# Fitting an antibody to a RelE/ParE toxin

How do you hold a surface where greasy side chains lie right beside charged ones? A binder has to cover the first kind without stripping water from the second, unless it offers a polar partner in exchange. That was the problem at this site on a bacterial RelE/ParE family toxin, from a type II toxin-antitoxin system. Every structure and binding effect here was computed, not measured, and could be mistaken.

The target: MKPVHFVGSSREDLRELPESVQETSGFQLFKVQQGKEPDDWKPMPTVGAGVQEIRVREASGAYRVFYVAKFQEAVYVLHVFEKRSQKTA

The starting antibody Fv: VH: EVQLVESGGGLVQPGGSLRLSCAASGFTISNRNLHWVRQAPGKGLEWVAYIDVGSGDTDYADSVKGRFTISADTSKNTAYLQMNSLRAEDTAVYYCARLVPVLGVNYWLYKMYWGQGTLVTVSS VL: DIQMTQSPSSLSASVGDRVTITCRASQDIYNFLAWYQQKPGKAPKLLIYSADNLESGVPSRFSGSGSGTDFTLTISSLQPEDFATYYCQQVLKNPYTFGQGTKVEIK

Backbone model:
Amino acid sequence: MKPVHFVGSSREDLRELPESVQETSGFQLFKVQQGKEPDDWKPMPTVGAGVQEIRVREASGAYRVFYVAKFQEAVYVLHVFEKRSQKTA
Amino acid sequence: EVQLVESGGGLVQPGGSLRLSCAASGFTISNRNLHWVRQAPGKGLEWVAYIDVGSGDTDYADSVKGRFTISADTSKNTAYLQMNSLRAEDTAVYYCARLVPVLGVNYWLYKMYWGQGTLVTVSS
Amino acid sequence: DIQMTQSPSSLSASVGDRVTITCRASQDIYNFLAWYQQKPGKAPKLLIYSADNLESGVPSRFSGSGSGTDFTLTISSLQPEDFATYYCQQVLKNPYTFGQGTKVEIK
């Protein structure tokens, strides 16, 4: 099972989000590490080859976790952000 | 604060049925995994069942397959364990638990949080 | 299913002793291992998560080590309140199986 590696500011960005978002993101990435798919994801080929997006919805808003899992050594988390155009508040 | 509170335990005759509840507070069970773990008197811990509330996936220990059903009701923030065709060997304290990923330096860390348990006794 | 085997099944030790309990997984579980302490009539209490991370409020005399298949719980200086049964658990994949337990008695 591959570890998760955070690229750039992605770890710090994730840590600044609500705890429920961190927990959901962690659980979804755990599925990816096990070779399973996240519950709600889509490919992001415009960002890069093999890049995928986990879609996280919480009471606090809508969030995205961009990752790539094709590499043998790790699952790389590239970018984490709140999608403000989808925010219900 | 985050809590899991089990209820619904009691005395039941062999072949009977019982439904356990696990009420969650301090977090929403949507998009979470919940587990049932049991411990027979004087014995070790045994995993019983899990539900991935987000996907609806469930799994069961071989010892309970076909007799027990785990479910969740997100509107009540509660998980359930329906136990049918109970046997004396099902006598145990039943714990509700959840796995929580915690952000580490280079990888995720995982803790399991437990409720206080509810006693089920299957006896003539 | 991943089998978890603890050694020893029981032990007796004196206050102040260093106590070591081992846990072996039937396949690689990386660091996805927890240690619990359980006293009679009580729910299990988390001591160590992810093999070597001490849970908040747990005395520093407890420590965990290992990765892969072989793991160790150490009590550096056994105290009277440490008599209990200790369990390891893998949390890599369902079913999240437990070791059979190790009973620690203080003499």

Numbering runs sequentially along each chain. Antibody residues carry VH or VL, and unlabelled residues belong to the target.

At the start, CDR-H3 lay against a hydrophobic patch including Phe6, Leu14 and Leu29. CDR-H1 faced Glu23 and Thr24, CDR-H2 faced Lys31 and Asp39, and VL covered Met1. A script chose the replacements, and each mutant was compared with the working design, the best so far.

## The charged rim

The VH p.Asp52Asn mutant's predicted engagement with the target faded sharply. The aspartate had rested on Phe27 and formed a salt bridge with Lys31, though close to the like-charged Asp39. The mutant could not be placed reliably, but since asparagine keeps the shape and drops the charge, the salt bridge probably mattered.

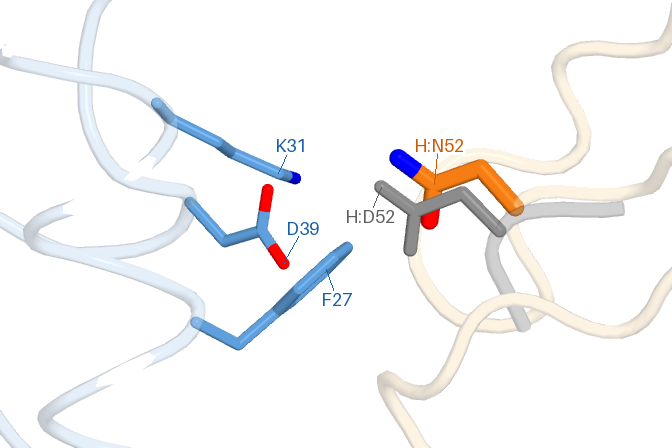
VH p.Asp52Asn laid onto the earlier pose near Phe27, Lys31 and Asp39, with the old side chain gray, the new one orange and target residues blue. Dashes in these pictures mark polar contacts in a single prediction; a bond that most other predictions lack is treated as absent in the text.

For VH p.Arg32Lys, the model expected binding to fall. The arginine had paired with Glu23 and hydrogen-bonded to Thr24 and the Ser20 backbone. Lysine kept the charge, but with no trustworthy pose, the cause stayed open.

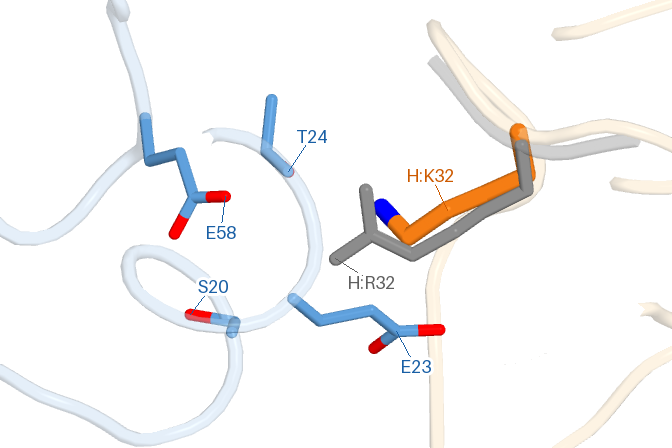
VH p.Arg32Lys with Ser20, Glu23, Thr24 and Glu58.

## CDR-H3 and its neighbors

Judged against the working design, VH p.Ser55Arg/p.Tyr107Leu/p.Tyr110Phe conferred diminished predicted binding. VH Ser55 had grazed Lys31 and Asp39, VH Tyr107 had brushed Val4, and VH Tyr110 had leaned on Phe30. The new pose was uncertain, and no single replacement could be blamed.

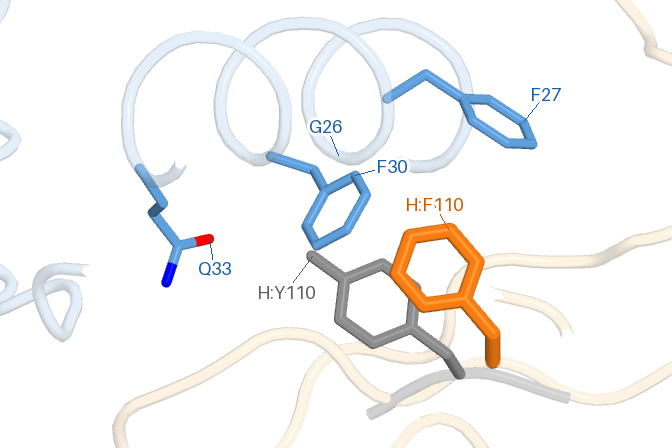
VH p.Tyr110Phe with Gly26, Phe27, Phe30 and Gln33.

The VH p.Tyr107Arg mutant's modelled engagement intensified, and it became the working design. The tyrosine had hardly reached Val4, and the arginine found no lasting partner. Elsewhere, VH Arg32 settled against Phe27, while VH Asp52 left that ring and VH Trp108 left Ser25. These shifts offered no clear explanation.

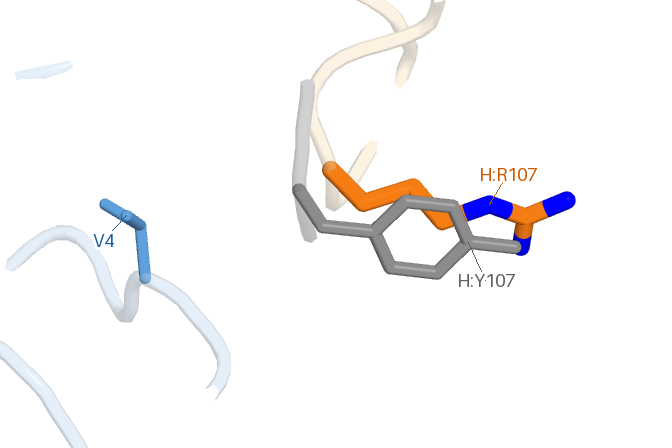
VH p.Tyr107Arg with Val4.

For VH p.Arg98Leu/p.Asn106Ile with VL p.Leu92Ile, binding was expected to fall. VH Ile106 still only skimmed Arg11, and VL Ile92 preserved the contacts with Met1 and Gln34. VH Leu98, however, gave up the salt bridge to Glu23, a plausible cost, though VH Arg32 also lost its links to Ser20 and Glu58.

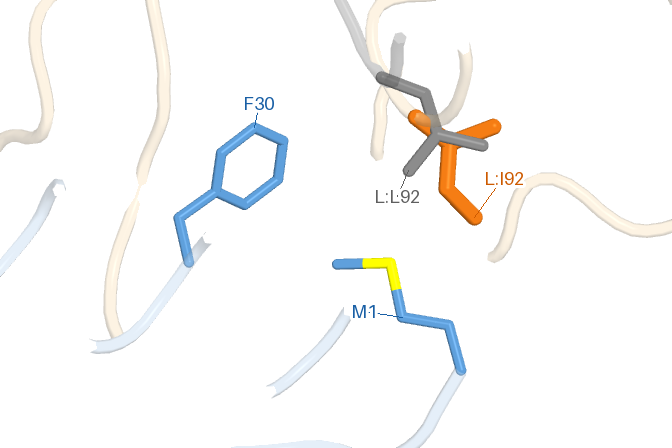
VL p.Leu92Ile with Met1 and Phe30.

VH p.Pro101Phe/p.Trp108Arg/p.Tyr110Phe conferred essentially no change in predicted binding, and was not kept. VH Phe101 retained Gly26 but lost Glu23 and Phe27, while VH Phe110 stayed on Phe30. Unlike the tryptophan, VH Arg108 missed Phe6 and Leu14, but it hydrogen-bonded to Gln33 and the Gly26 backbone. Polar gains may have offset lost packing.

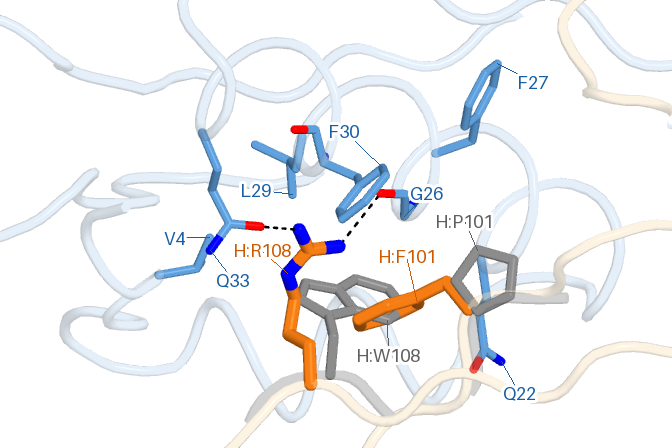
VH p.Trp108Arg/p.Pro101Phe with Val4, Gly26, Phe27, Leu29, Phe30 and Gln33.

## Around Phe27 and Phe30

The VH p.Asp52Tyr mutant's engagement faded in the prediction. Tyrosine lay against Phe27 and hydrogen-bonded to Gln28 and Asp39, but the Lys31 salt bridge was gone. Both neutral residues tried here had fared worse, suggesting that the charge was worth more than the added contacts.

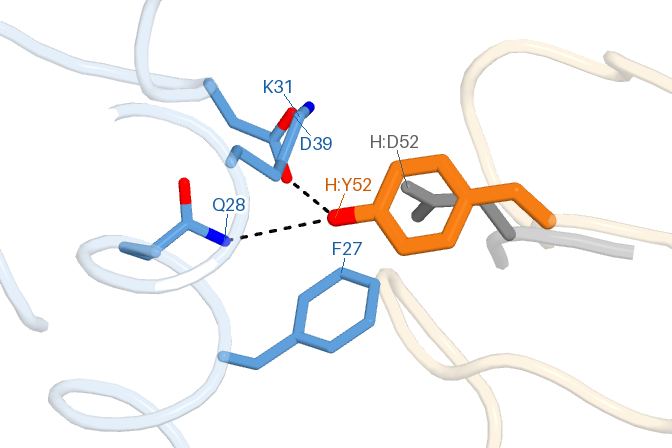
VH p.Asp52Tyr with Phe27, Gln28, Lys31 and Asp39.

For VL p.Phe32Val, the model expected binding to drop. The phenylalanine had spanned Met1 and Phe30, whereas valine scarcely reached Met1. It was still hydrophobic, but apparently too short.

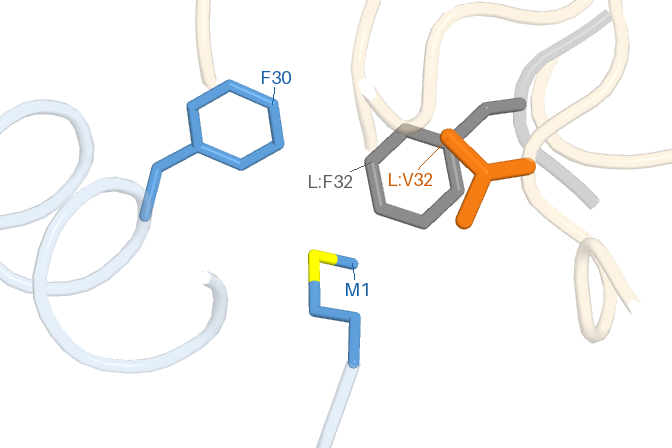
VL p.Phe32Val with Met1 and Phe30.

VH p.Arg32Tyr/p.Ser55Trp/p.Val100Tyr conferred greatly diminished predicted binding. Bulky rings replaced an arginine paired with Glu23 and Glu58, a serine near Lys31, and a valine resting on Glu23. Crowding of the polar rim was conceivable, but no dependable pose emerged to show it.

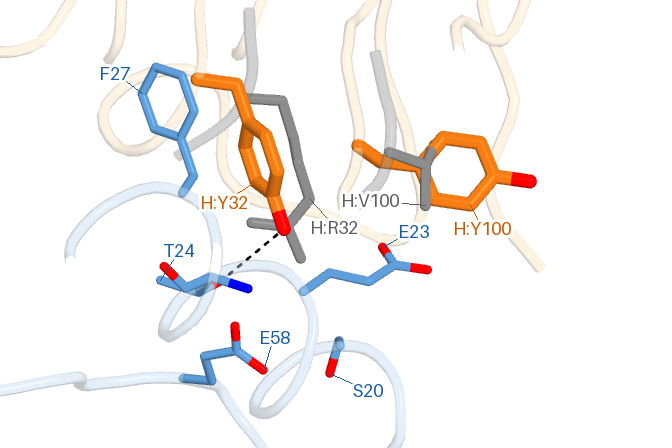
VH p.Arg32Tyr/p.Val100Tyr with Ser20, Glu23, Thr24, Phe27 and Glu58.

With VH p.Arg32Ser/p.Trp108Arg and VL p.Phe32Ala, modelled engagement faded steeply. The original residues had covered Glu23, the Leu14 patch and Phe30, respectively, and the mutant's placement was unresolved. Shortening VL Phe32 had already hurt on its own, so alanine probably contributed.

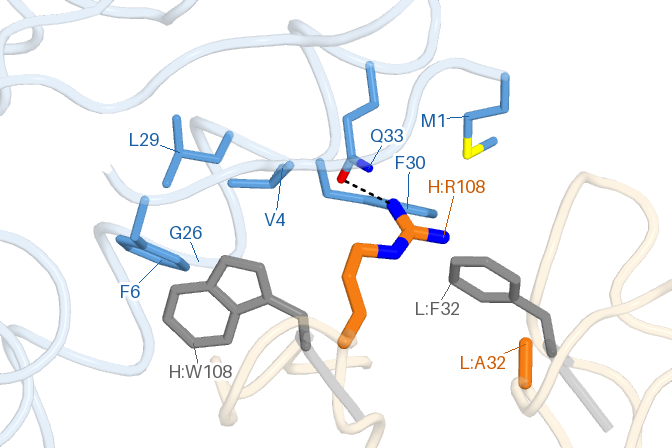
VH p.Trp108Arg and VL p.Phe32Ala with Met1, Val4, Phe6, Leu29 and Phe30.

For VH p.Asn31Gln/p.Pro101Phe/p.Trp108Phe, binding was expected to rise, and this became the working design. VH Gln31 rested on Thr24, which the asparagine had only grazed. VH Phe101 exchanged Glu23 for Phe30 while keeping Gly26 and Phe27, and the smaller VH Phe108 still covered Phe6, Leu14 and Leu29. The rings may have fitted better together, but no replacement was tested alone.

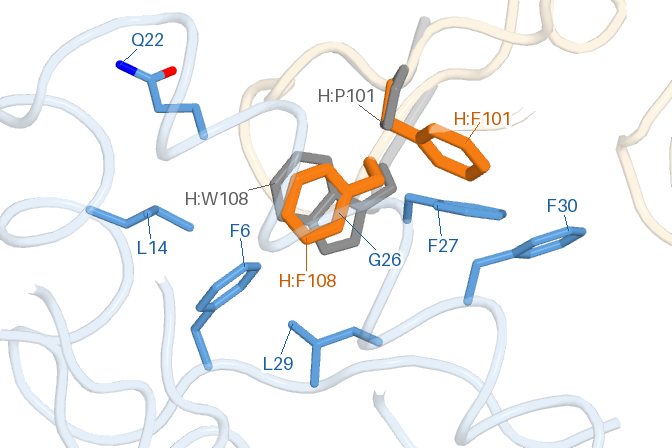
VH p.Trp108Phe/p.Pro101Phe with Phe6, Leu14, Gly26, Phe27, Leu29 and Phe30.

## CDR-H1 and CDR-H2

Against that new working design, VH p.Gln31Lys/p.Arg32Trp/p.Arg98Leu conferred much weaker predicted binding. VH Lys31 gained a salt bridge to Glu58, but VH Trp32 merely brushed Phe27 and VH Leu98 had no stable contact. Glu23 thus lost its arginine partners, which may have outweighed the gain.

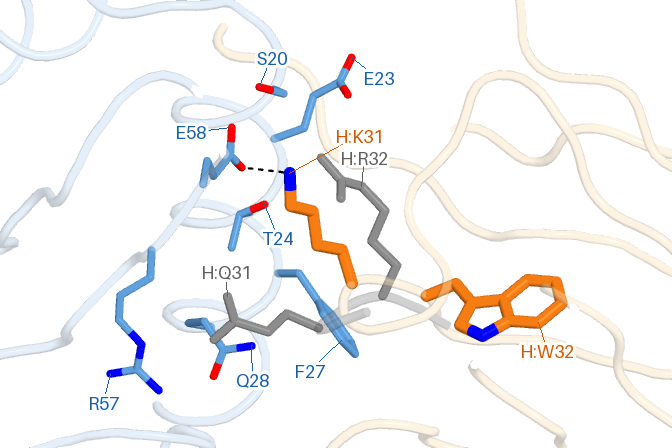
VH p.Gln31Lys/p.Arg32Trp with Glu23, Thr24, Phe27 and Glu58.

The VH p.Arg32Thr mutant's predicted engagement remained steady, and the working design stood. Threonine surrendered the bonds to Ser20, Glu23 and Thr24, only skimming Thr24 and Phe27. Those bonds were apparently dispensable here, perhaps because VH Arg98 still paired with Glu23. Why lysine had hurt in the starting design remained unexplained.

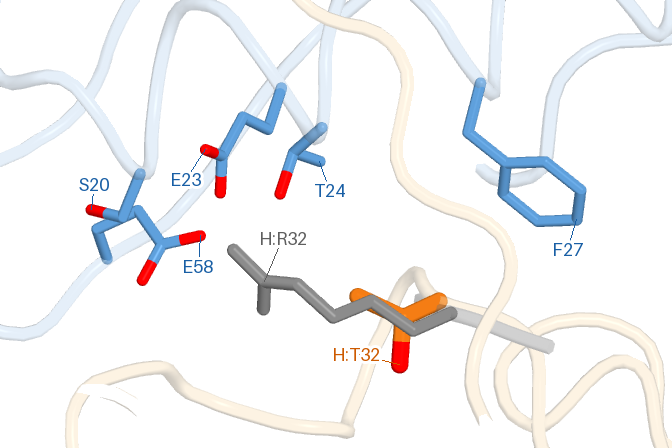
VH p.Arg32Thr with Ser20, Glu23, Thr24, Phe27 and Glu58.

For VH p.Asn33Asp/p.Gly54Leu/p.Ser55Asn, the model expected binding to fall. VH Leu54 and VH Asn55 both moved into firmer contact with Asp39, the latter through a hydrogen bond, and VH Asp33 stayed on Phe27. An acid against a ring, or a leucine against an acid, could have cost more in lost hydration than it returned.

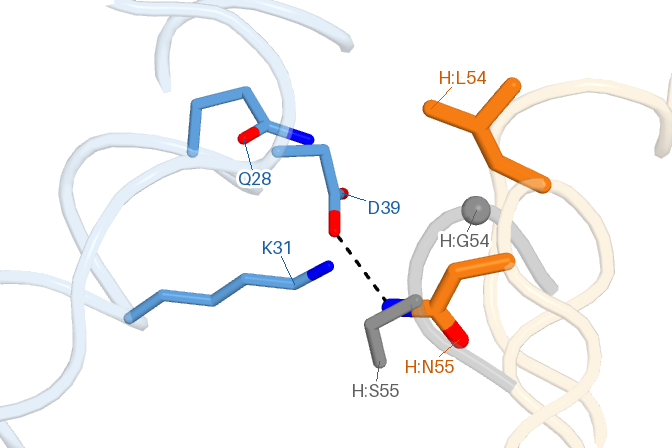
VH p.Ser55Asn/p.Gly54Leu with Gln28, Lys31 and Asp39.

VH p.Gln31Leu/p.Asn33Phe with VL p.Tyr96Phe conferred far poorer predicted binding. VH Leu31 let go of Thr24, and VL Phe96 remained marginal to Phe30. VH Phe33 added Phe30 to its Phe27 contact, but VH Asp52 no longer nestled against Phe27 and Lys31. The larger ring may have disturbed its neighbors.

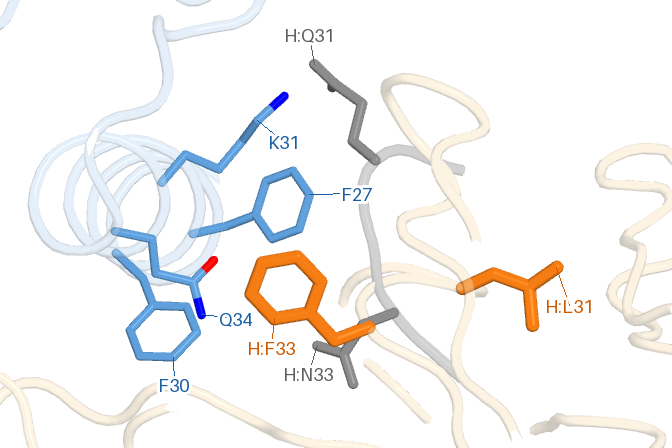
VH p.Gln31Leu/p.Asn33Phe with Phe27, Phe30, Lys31 and Gln34, the old binder laid onto the new pose.

With VH p.Arg32Thr/p.Gly54Lys and VL p.Tyr96Leu, modelled engagement intensified, giving a new working design. VH Thr32 again shed the arginine's bonds, and VL Leu96 lost a faint contact with Phe30. VH Lys54 lay against Asp39, which glycine had scarcely reached. The threonine alone had been neutral, so a positive charge beside that acid was an attractive explanation, though no salt bridge appeared and the lysine was never isolated.

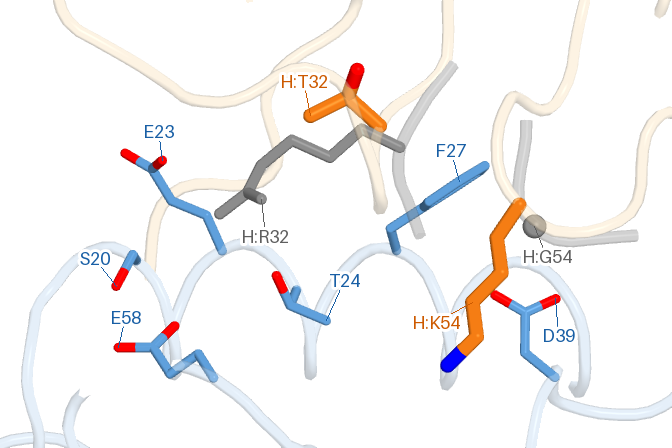
VH p.Arg32Thr/p.Gly54Lys with Glu23, Thr24, Phe27 and Asp39.

## From the central helix to the N-terminus

For VH p.Phe101Val, binding was expected to hold, and the phenylalanine stayed. Valine kept Gly26 and Phe27 but lost Phe30, which VH Leu99 and VH Tyr110 took up. Neighbors seemed able to compensate for the missing ring.

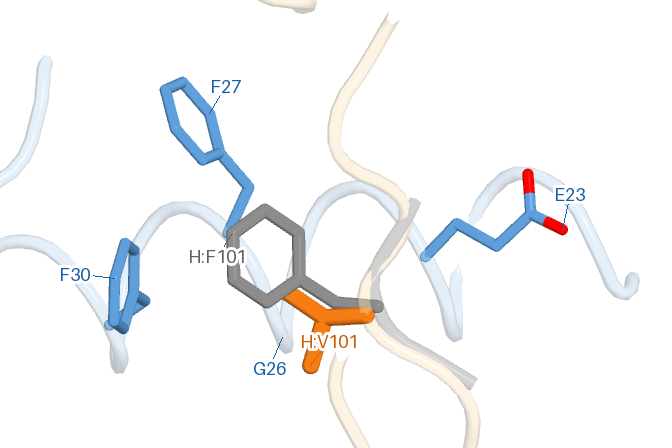
VH p.Phe101Val with Glu23, Gly26, Phe27 and Phe30.

VL p.Tyr30Lys conferred no appreciable change in predicted binding, and was not adopted. The tyrosine had covered Met1 and hydrogen-bonded to its backbone, whereas lysine only brushed it. A new salt bridge from VH Asp57 to Lys36 may have balanced the loss.

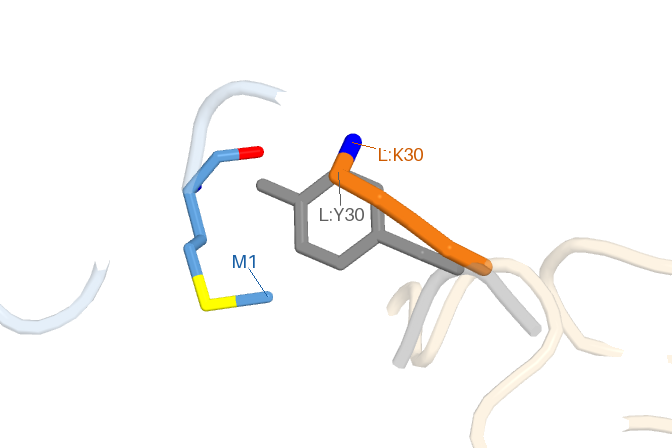
VL p.Tyr30Lys with Met1.

## The whole interface

The best design overall carried VH p.Asn31Gln/p.Arg32Thr/p.Gly54Lys/p.Pro101Phe/p.Tyr107Arg/p.Trp108Phe and VL p.Tyr96Leu. It was predicted to bind far better than the start, with a confidently modelled interface.

Its sequence: VH: EVQLVESGGGLVQPGGSLRLSCAASGFTISQTNLHWVRQAPGKGLEWVAYIDVKSGDTDYADSVKGRFTISADTSKNTAYLQMNSLRAEDTAVYYCARLVFVLGVNRFLYKMYWGQGTLVTVSS VL: DIQMTQSPSSLSASVGDRVTITCRASQDIYNFLAWYQQKPGKAPKLLIYSADNLESGVPSRFSGSGSGTDFTLTISSLQPEDFATYYCQQVLKNPLTFGQGTKVEIK

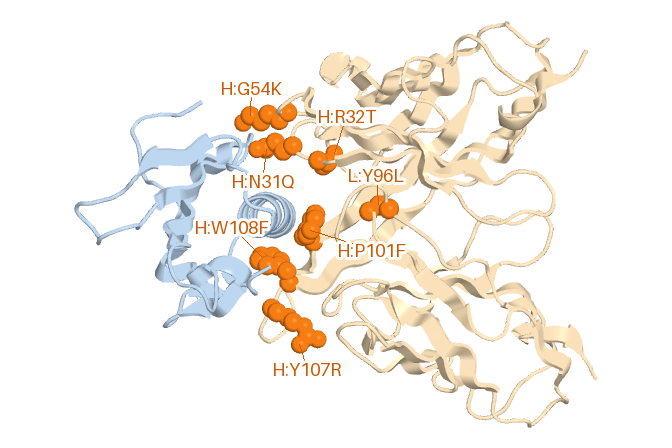
The final complex, with the target pale blue, the binder pale orange and side chains that differ from the start as orange spheres.

So what did this target want? The predictions favored a hydrophobic center, with VH Leu103 and VH Phe108 over Phe6 and Leu14, beside backbone hydrogen bonds from CDR-H3 to Arg11 and Arg15. Either phenylalanine or valine served at VH 101, against Gly26 and Phe27. VL 32 did better with a ring long enough to span Met1 and Phe30.

At the rim, they favored complementary charge, most clearly VH Asp52 against Lys31. VH Arg98 at Glu23, VH Lys54 by Asp39 and the polar VH Gln31 on Thr24 were supported only by combined replacements. Arginine was preferred to tyrosine at VH 107, for reasons the contacts did not reveal.

The changes to avoid, by these predictions, were neutralizing VH Asp52, shrinking VL Phe32 and, less certainly, leaving Glu23 unpaired or loading the polar rim with bulky hydrophobic side chains.